# Reading the interface of an antibody Fv and a ribonuclease 3 domain

The target was the DRBM domain of ribonuclease 3 from Bifidobacterium longum.

Target sequence: LDWKTSLTVKAHGLGKEEPVYHMEVSGPEYAQIFTARVSLGENGDIIGIGKGSSKRKAQLAAAEAGWKSLDS

Starting antibody Fv, numbered sequentially along each chain: VH: QVQLQQWGAGLLKPSETLSLTCAVYGGSVNDYSWSWIRQPPGKGLEWIGEIFESGSANYNPSLKSRVTISVDTSKNQFSLKLSSVTAADTAVYYCARGVMSALLDGFDNWGQGTLVTVSS VL: DVVMTQSPLSLPVTPGEPASISCRSSQSLVDDNGNNVLDWYLQKPGQSPQLLIYLASNRFSGVPDRFSGSGSGTDFTLKISRVEAEDVGVYYCMQMLESLATFGQGTKVEIK

This is the structural model for those sequences.
Amino acid sequence: LDWKTSLTVKAHGLGKEEPVYHMEVSGPEYAQIFTARVSLGENGDIIGIGKGSSKRKAQLAAAEAGWKSLDS
Amino acid sequence: QVQLQQWGAGLLKPSETLSLTCAVYGGSVNDYSWSWIRQPPGKGLEWIGEIFESGSANYNPSLKSRVTISVDTSKNQFSLKLSSVTAADTAVYYCARGVMSALLDGFDNWGQGTLVTVSS
Amino acid sequence: DVVMTQSPLSLPVTPGEPASISCRSSQSLVDDNGNNVLDWYLQKPGQSPQLLIYLASNRFSGVPDRFSGSGSGTDFTLKISRVEAEDVGVYYCMQMLESLATFGQGTKVEIK
């Protein structure tokens, strides 16, 4: 359904650990930018990066990028 | 299972700095987000802020000028500092884990609470 | 800020009877995926809050099925189908759709 669920399913299908989202927030309070970096497991390589105006948007973008990177 | 244990000084004078520490057991501060939430005696809950593993933090605008949340990855702990306290800051302070995953969303683990009293 | 308004603020109940708590937000809590980003917490006397319901209707692990959440947009309800003595405490709704978490005022459930 959504990219976070899709990435979780794909990771499980590949025998990998659960996606972990490493968050960062920047910018002024009235225009915060959230950055999510996703790895499979705490110590995995970053497979996707996403940005958004909220934590939820950033994670969805990172999950989409991560999902697509696992296709190659 | 993740468990949160918190400590810090419980009695302060006006203008002092409130300082609390929360230790994480059964998990890592490098995952999820970590929040401080307070509750004045007999009143409701107020979110103070959160910190991410990156060290960046997100604060309640009403408190932002006085609050700092920090993480110490080597000790698996995160902390709260609230400067220039007044009697209005008297509350039970809680640390909590914030989860935002495909399977769970919310504050799923809370510390035991620390009453901080600011004398009048 | 998103203001969360609960009603009633005090709810005396008889054990075995149903209970219903309302939570209204000043803004829609629907995210880009259509999820209603609304939690319910219970704080039993002398304890820390504990998560009951997340995303409006999902029960957290270990929460009895007599608890159910419903609603969408700005209007949400927590129901207890049959109140038990251990259900006494203060119930809070909470939202964190964007960057700021805000709680309702709390609803105190007590045995009459």
């Amino acid at each position: 359904l959504d990219w976070k669920t899709s990435l979780t399913v794909k990771a499980h299908g590949l025998g990998k650990e659960e996606p972990v989202y490493h968050m960062e927030v920047s910018g002024p309070e009235y225009a915060q930018i959230f950055t999510a970096r996703v790895s499979l497991g705490e110590n995995g390589d970053i497979i996707g990066i996403g940005k958004g105006s909220s934590k939820r948007k950033a994670q969805l973008a990172a999950a989409e990028a991560g999902w697509k990177s696992l296709d190659s | 299972q993740v468990q949160l244990q918190q400590w810090g000084a419980g009695l302060l004078k006006p203008s002092e700095t409130l300082s609390l520490t929360c230790a994480v057991y059964g998990g890592s501060v490098n995952d999820y987000s970590w929040s401080w939430i307070r509750q004045p005696p007999g009143k409701g809950l107020e979110w103070i802020g959160e910190i991410f593993e990156s060290g960046s933090a997100n604060y309640n605008p009403s408190l932002k000028s006085r609050v700092t949340i920090s993480v110490d990855t080597s000790k698996n702990q995160f902390s709260l500092k609230l400067s220039s306290v007044t009697a209005a800051d008297t509350a039970v302070y809680y640390c909590a884990r914030g989860v935002m995953s495909a399977l769970l969303d919310g504050f799923d683990n809370w510390g035991q609470g620390t009453l901080v009293t600011v004398s009048s | 800020d998103v203001v969360m308004t609960q009603s009633p603020l005090s709810l005396p109940v008889t054990p075995g009877e149903p209970a219903s708590i309302s939570c209204r937000s000043s803004q829609s809590l629907v995210d880009d995926n259509g999820n209603n980003v609304l939690d319910w917490y219970l704080q039993k006397p002398g304890q820390s809050p504990q998560l009951l319901i997340y995303l409006a209707s999902n029960r957290f692990s270990g929460v009895p099925d007599r608890f159910s959440g419903s609603g969408s947009g700005t209007d949400f309800t927590l129901k207890i189908s049959r109140v038990e003595a251990e259900d006494v405490g203060v119930y809070y709704c909470m939202q964190m759709l964007e960057s700021l978490a805000t709680f309702g005022q709390g609803t105190k459930v007590e045995i009459k």

All structures and outcomes described here were computed, not measured in experiments.

## The heavy-chain loops and the strand around target M23

The first mutant, heavy-chain S56→K, ranked far worse than the starting design. In CDR-H2, the serine had hydrogen-bonded to the backbone of target V25, a strand residue. Lysine still lay against V25 but lost that bond, and heavy-chain S54 exchanged its bond to the target M23 backbone for one to E24. A short hydroxyl side chain probably suited this close approach to the strand better than a long, charged one.

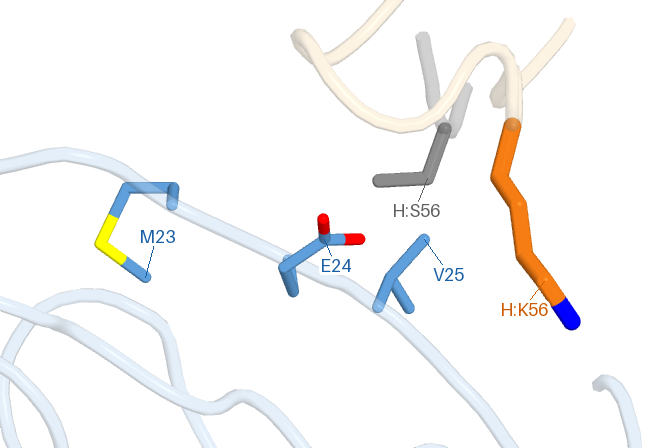
Heavy-chain S56→K near target M23, E24 and V25, with the old side chain in gray, the new one in orange and target residues in blue. Here and below, any dashes link polar atoms that lie close in one sampled model; some don't hold up in repeat predictions, and the text doesn't count them.

Heavy-chain S101→T, in CDR-H3, brought a predicted gain and became the best design so far. Serine had only grazed target K4, and threonine grazed both K4 and P19. Such faint contacts did not explain the gain, although a branched side chain might have steadied the loop.

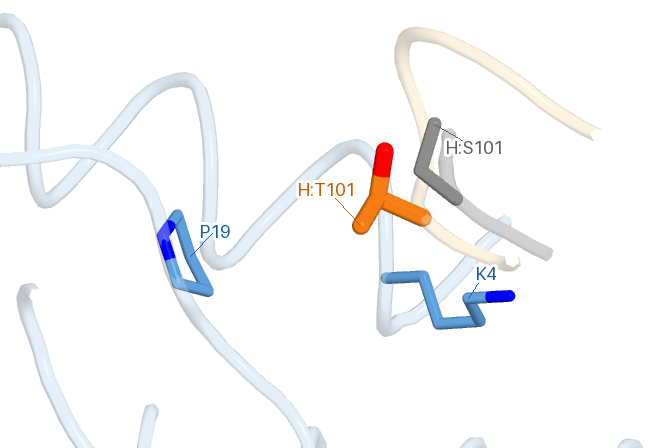
Heavy-chain S101→T beside target K4 and P19.

With heavy-chain E53→D and light-chain N35→Y together, the modelled interface improved, and both were carried forward. In the preceding model, the CDR-H2 glutamate had made little contact with target H22, whereas the shorter aspartate hydrogen-bonded to it. In CDR-L1, tyrosine rested against target D2 and hydrogen-bonded to it, where asparagine had scarcely reached; light-chain N33 lost its own bond to D2. Either replacement could have supplied the benefit.

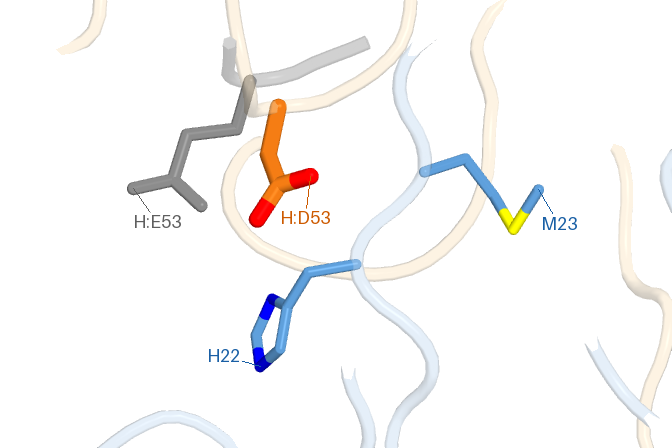
Heavy-chain E53→D beside target H22 and M23.

Heavy-chain D53→S ranked about level with the best design so far, which kept its aspartate. Serine gave up the hydrogen bond to target H22 and found no lasting contact. That bond therefore seemed dispensable, so the preceding gain may have come from adding the tyrosine or removing the glutamate.

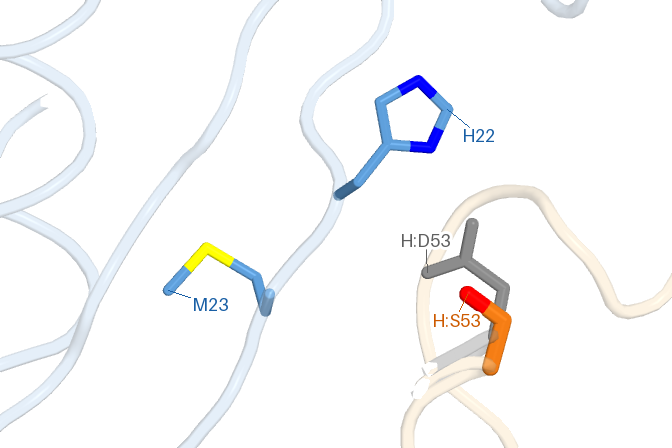
Heavy-chain D53→S beside target H22 and M23.

## The helix bearing target K55 and R56

The calculation strongly disfavored heavy-chain D105→I. This CDR-H3 aspartate had formed a salt bridge with target R56, in the middle of a positively charged stretch of helix. The mutant could not be placed reliably on the target, so its contacts were unknown. Isoleucine cannot balance the charge of an arginine, which was a likely cause.

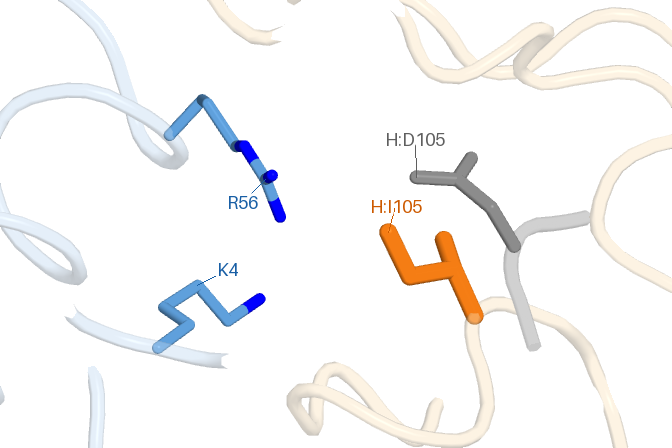
Heavy-chain D105→I with target K4 and R56.

Combining heavy-chain L103→G with light-chain M96→Q produced a large predicted loss. The CDR-H3 leucine had brushed target E18, and glycine made no stable contact. In CDR-L3, glutamine hydrogen-bonded to target K55, but the bond from the methionine backbone to target R56 was gone. R56 also traded its salt bridge with heavy-chain D105 for one with light-chain D31. A more flexible loop or the new polar side chain could have caused this rearrangement, and the mutant did not separate them.

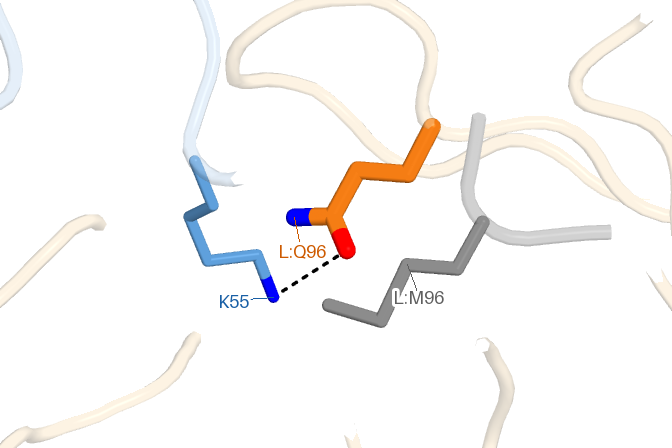
Light-chain M96→Q beside target K55.

Heavy-chain E50→M and A57→F, both in CDR-H2, together ranked far worse than the best design so far. The glutamate had formed a salt bridge with target K55, while the alanine had only skimmed target V25. No trustworthy arrangement of the complex emerged. Losing the charge pair was a plausible cause, but crowding by the new ring could also have contributed.

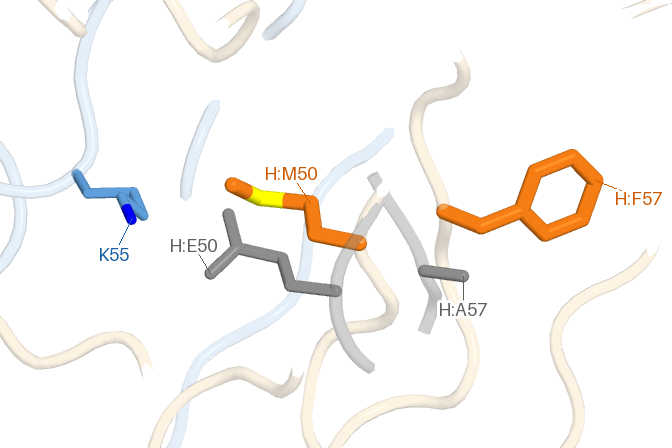
Heavy-chain E50→M and A57→F with target K55.

Light-chain L97→N was expected to hurt considerably. The CDR-L3 leucine had made only glancing contact with target R56, and asparagine made equally little with target S54. Nearby, however, backbone hydrogen bonds disappeared from light-chain M96 to target R56 and from heavy-chain M100 to target Q59. A new salt bridge between light-chain D31 and target R56 evidently did not compensate. The leucine may have mattered by holding neighboring residues in place.

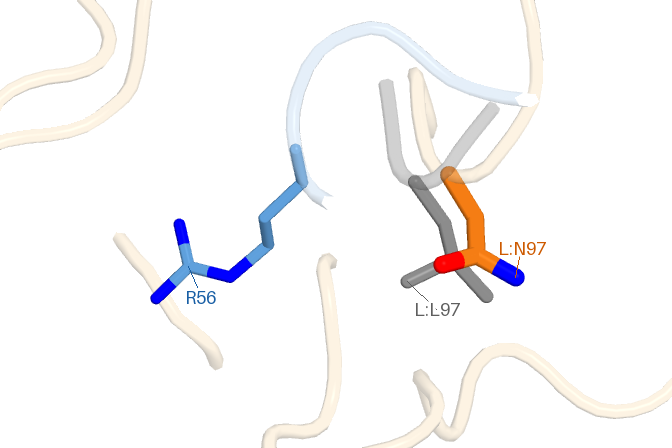
Light-chain L97→N beside target R56.

## CDR-H2 along the strand and CDR-L3 beside the helix

The modelled interface deteriorated sharply with heavy-chain S56→R. Arginine lay along target V25 and S26 and reached the backbone of G27, but lost the serine's hydrogen bond to the V25 backbone. Lysine had lost the same bond, which strengthened the inference that this position needed a small polar residue.

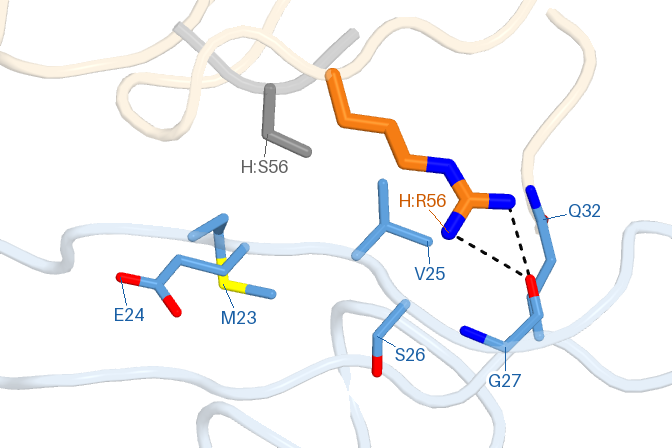
Heavy-chain S56→R with target M23 through G27 and Q32.

Light-chain L97→Y ranked far below the best design so far. Tyrosine swapped the leucine's faint contact with target R56 for faint ones with S54 and K57. Salt bridges were lost from heavy-chain D105 to target R56 and from light-chain D32 to target K57, although light-chain D31 again paired with R56. As with asparagine, heavy-chain M100 lost its bond to target Q59. A smaller and a larger side chain had both unsettled the surroundings, suggesting that leucine's shape mattered.

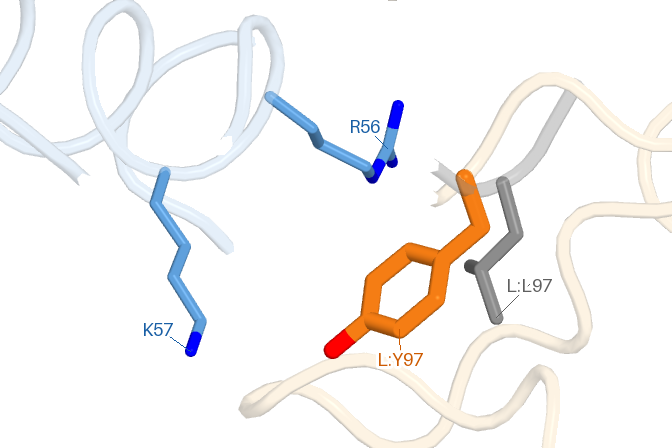
Light-chain L97→Y beside target R56 and K57.

Heavy-chain S54→R left the ranking essentially unchanged and was not kept. The serine's hydrogen bond to the target M23 backbone vanished, and arginine sat near the like charge of target R37. Heavy-chain D53 picked up a bond to the M23 backbone, which may have offset those costs.

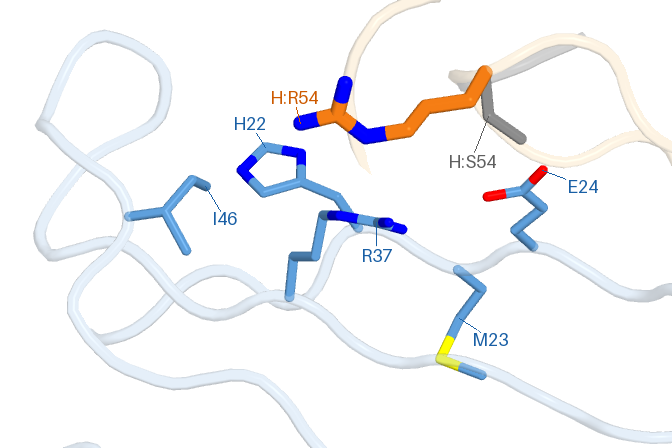
Heavy-chain S54→R with target H22, M23, E24, R37 and I46.

## Charges facing target E42 and K55

Heavy-chain D31→N, in CDR-H1, was favored by the calculation and joined the best design so far. Aspartate had rested against target V20, whereas asparagine lay against the loop residue E42. Neighboring heavy-chain Y32 now touched both and hydrogen-bonded to E42, though heavy-chain M100 lost a backbone bond to target K4. The aspartate had sat close to E42 in the starting model, so a neutral side chain of similar size probably eased repulsion and let the loop settle.

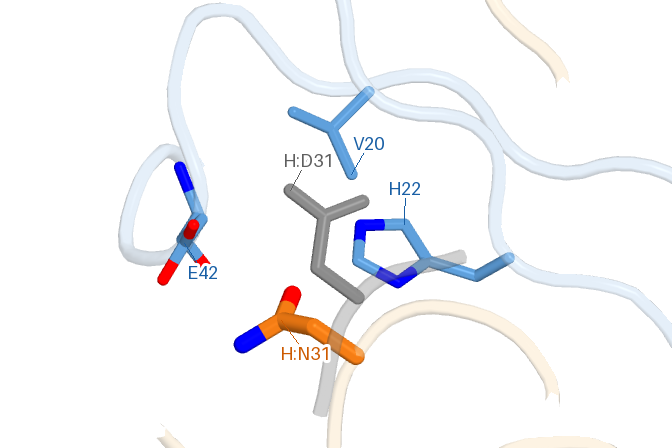
Heavy-chain D31→N beside target V20, H22 and E42.

A large predicted loss followed heavy-chain E50→Y. The salt bridge to target K55 disappeared, tyrosine lay against target V25, and the antibody docked differently. Together with the earlier methionine mutant, this suggested that the charge pair helped fix the orientation of the complex.

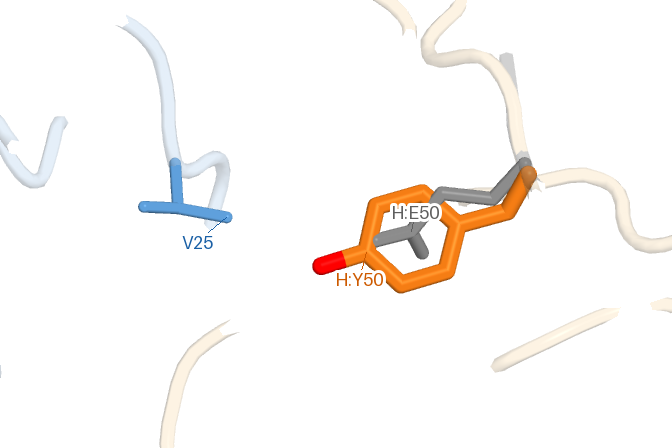
Heavy-chain E50→Y near target V25, with the old binder superimposed on the new pose.

The mutant carrying heavy-chain N31→R and E50→D was strongly disfavored. Arginine touched target V20 as well as E42, but heavy-chain Y32 lost its hold on E42. Aspartate kept the negative charge at position 50 yet hardly reached target K55, and the salt bridge was lost. Side-chain length thus appeared to matter for that bridge, although the poorer ranking could not be assigned to either replacement alone.

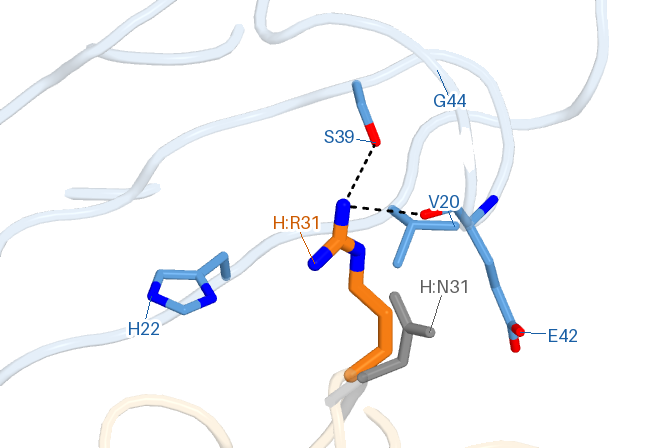
Heavy-chain N31→R with target V20, H22, S39, E42 and G44.

## CDR-L1 and the contact at target H22

Heavy-chain D53→S paired with light-chain V37→H ranked far worse than the best design so far. Histidine kept the valine's contact with target R56 and added a hydrogen bond. Serine lost the aspartate's bonds to target H22 and the M23 backbone, and heavy-chain Y32 came away from target V20 and E42. Because D53→S had been neutral earlier, the bulkier histidine was a reasonable suspect. That earlier comparison predated heavy-chain D31→N, however, and the aspartate might have become more important since.

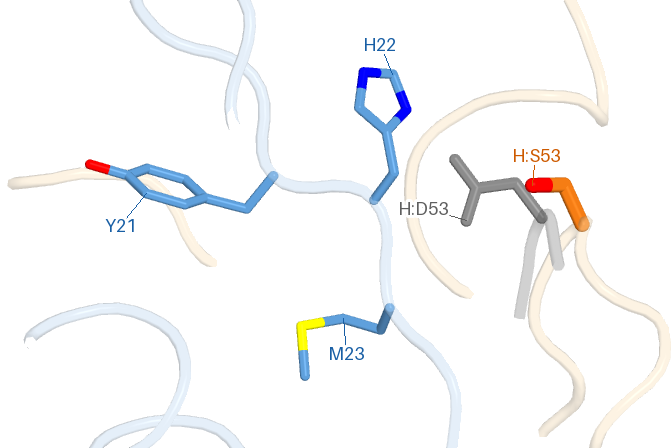
Heavy-chain D53→S beside target Y21, H22 and M23.

Light-chain N33→Q made no appreciable difference to the prediction, and asparagine stayed. Both amides rested against target D2 and L60, so the extra length seemed to be tolerated without adding anything.

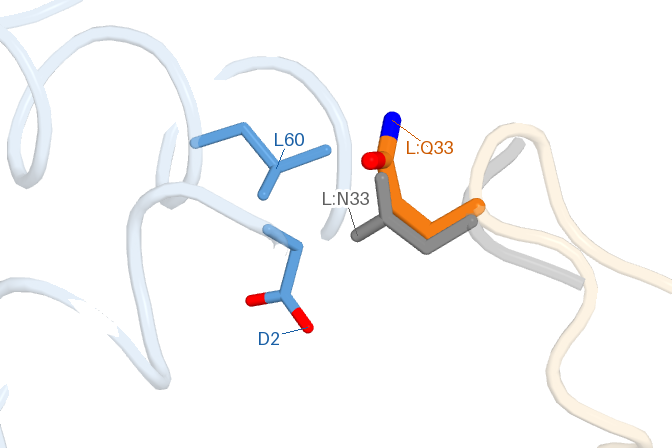
Light-chain N33→Q beside target D2 and L60.

## The whole interface

The best design overall carried heavy-chain D31→N, E53→D and S101→T with light-chain N35→Y, and it ranked far better than the start, with a confidently predicted interface.

Final sequence: VH: QVQLQQWGAGLLKPSETLSLTCAVYGGSVNNYSWSWIRQPPGKGLEWIGEIFDSGSANYNPSLKSRVTISVDTSKNQFSLKLSSVTAADTAVYYCARGVMTALLDGFDNWGQGTLVTVSS VL: DVVMTQSPLSLPVTPGEPASISCRSSQSLVDDNGYNVLDWYLQKPGQSPQLLIYLASNRFSGVPDRFSGSGSGTDFTLKISRVEAEDVGVYYCMQMLESLATFGQGTKVEIK

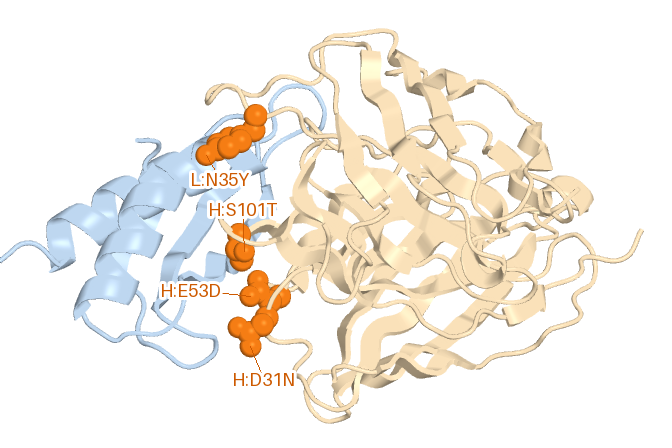
The final complex, with the target in pale blue, the binder in pale orange and side chains that differ from the start as orange spheres.

The predictions favored acidic partners for the target's basic helix: heavy-chain E50 for K55, heavy-chain D105 for R56 and light-chain D32 for K57. Every mutant that altered E50 or D105 fared much worse, while D32 went untested. Around these pairs, the calculation preferred leucine at light-chain 97. It also favored keeping light-chain V37 and M96 and heavy-chain L103, though these were changed only alongside other residues.

Along the target strand, the favored design used short polar side chains that bonded to the backbone. Heavy-chain S56 was the sensitive one, while positions 53 and 54 each tolerated a single replacement. Heavy-chain F52, never varied, supplied an aromatic contact with target M23, V25 and F34. At the edges, the predictions favored neutral heavy-chain N31 beside target E42 and threonine at heavy-chain 101, with light-chain Y35 possibly helping at target D2.

The changes to avoid, by these predictions, were long basic residues at heavy-chain 56, removal of the acids facing target K55 and R56, probably shortening of heavy-chain E50, and replacements that gained a local contact while disturbing their neighbors.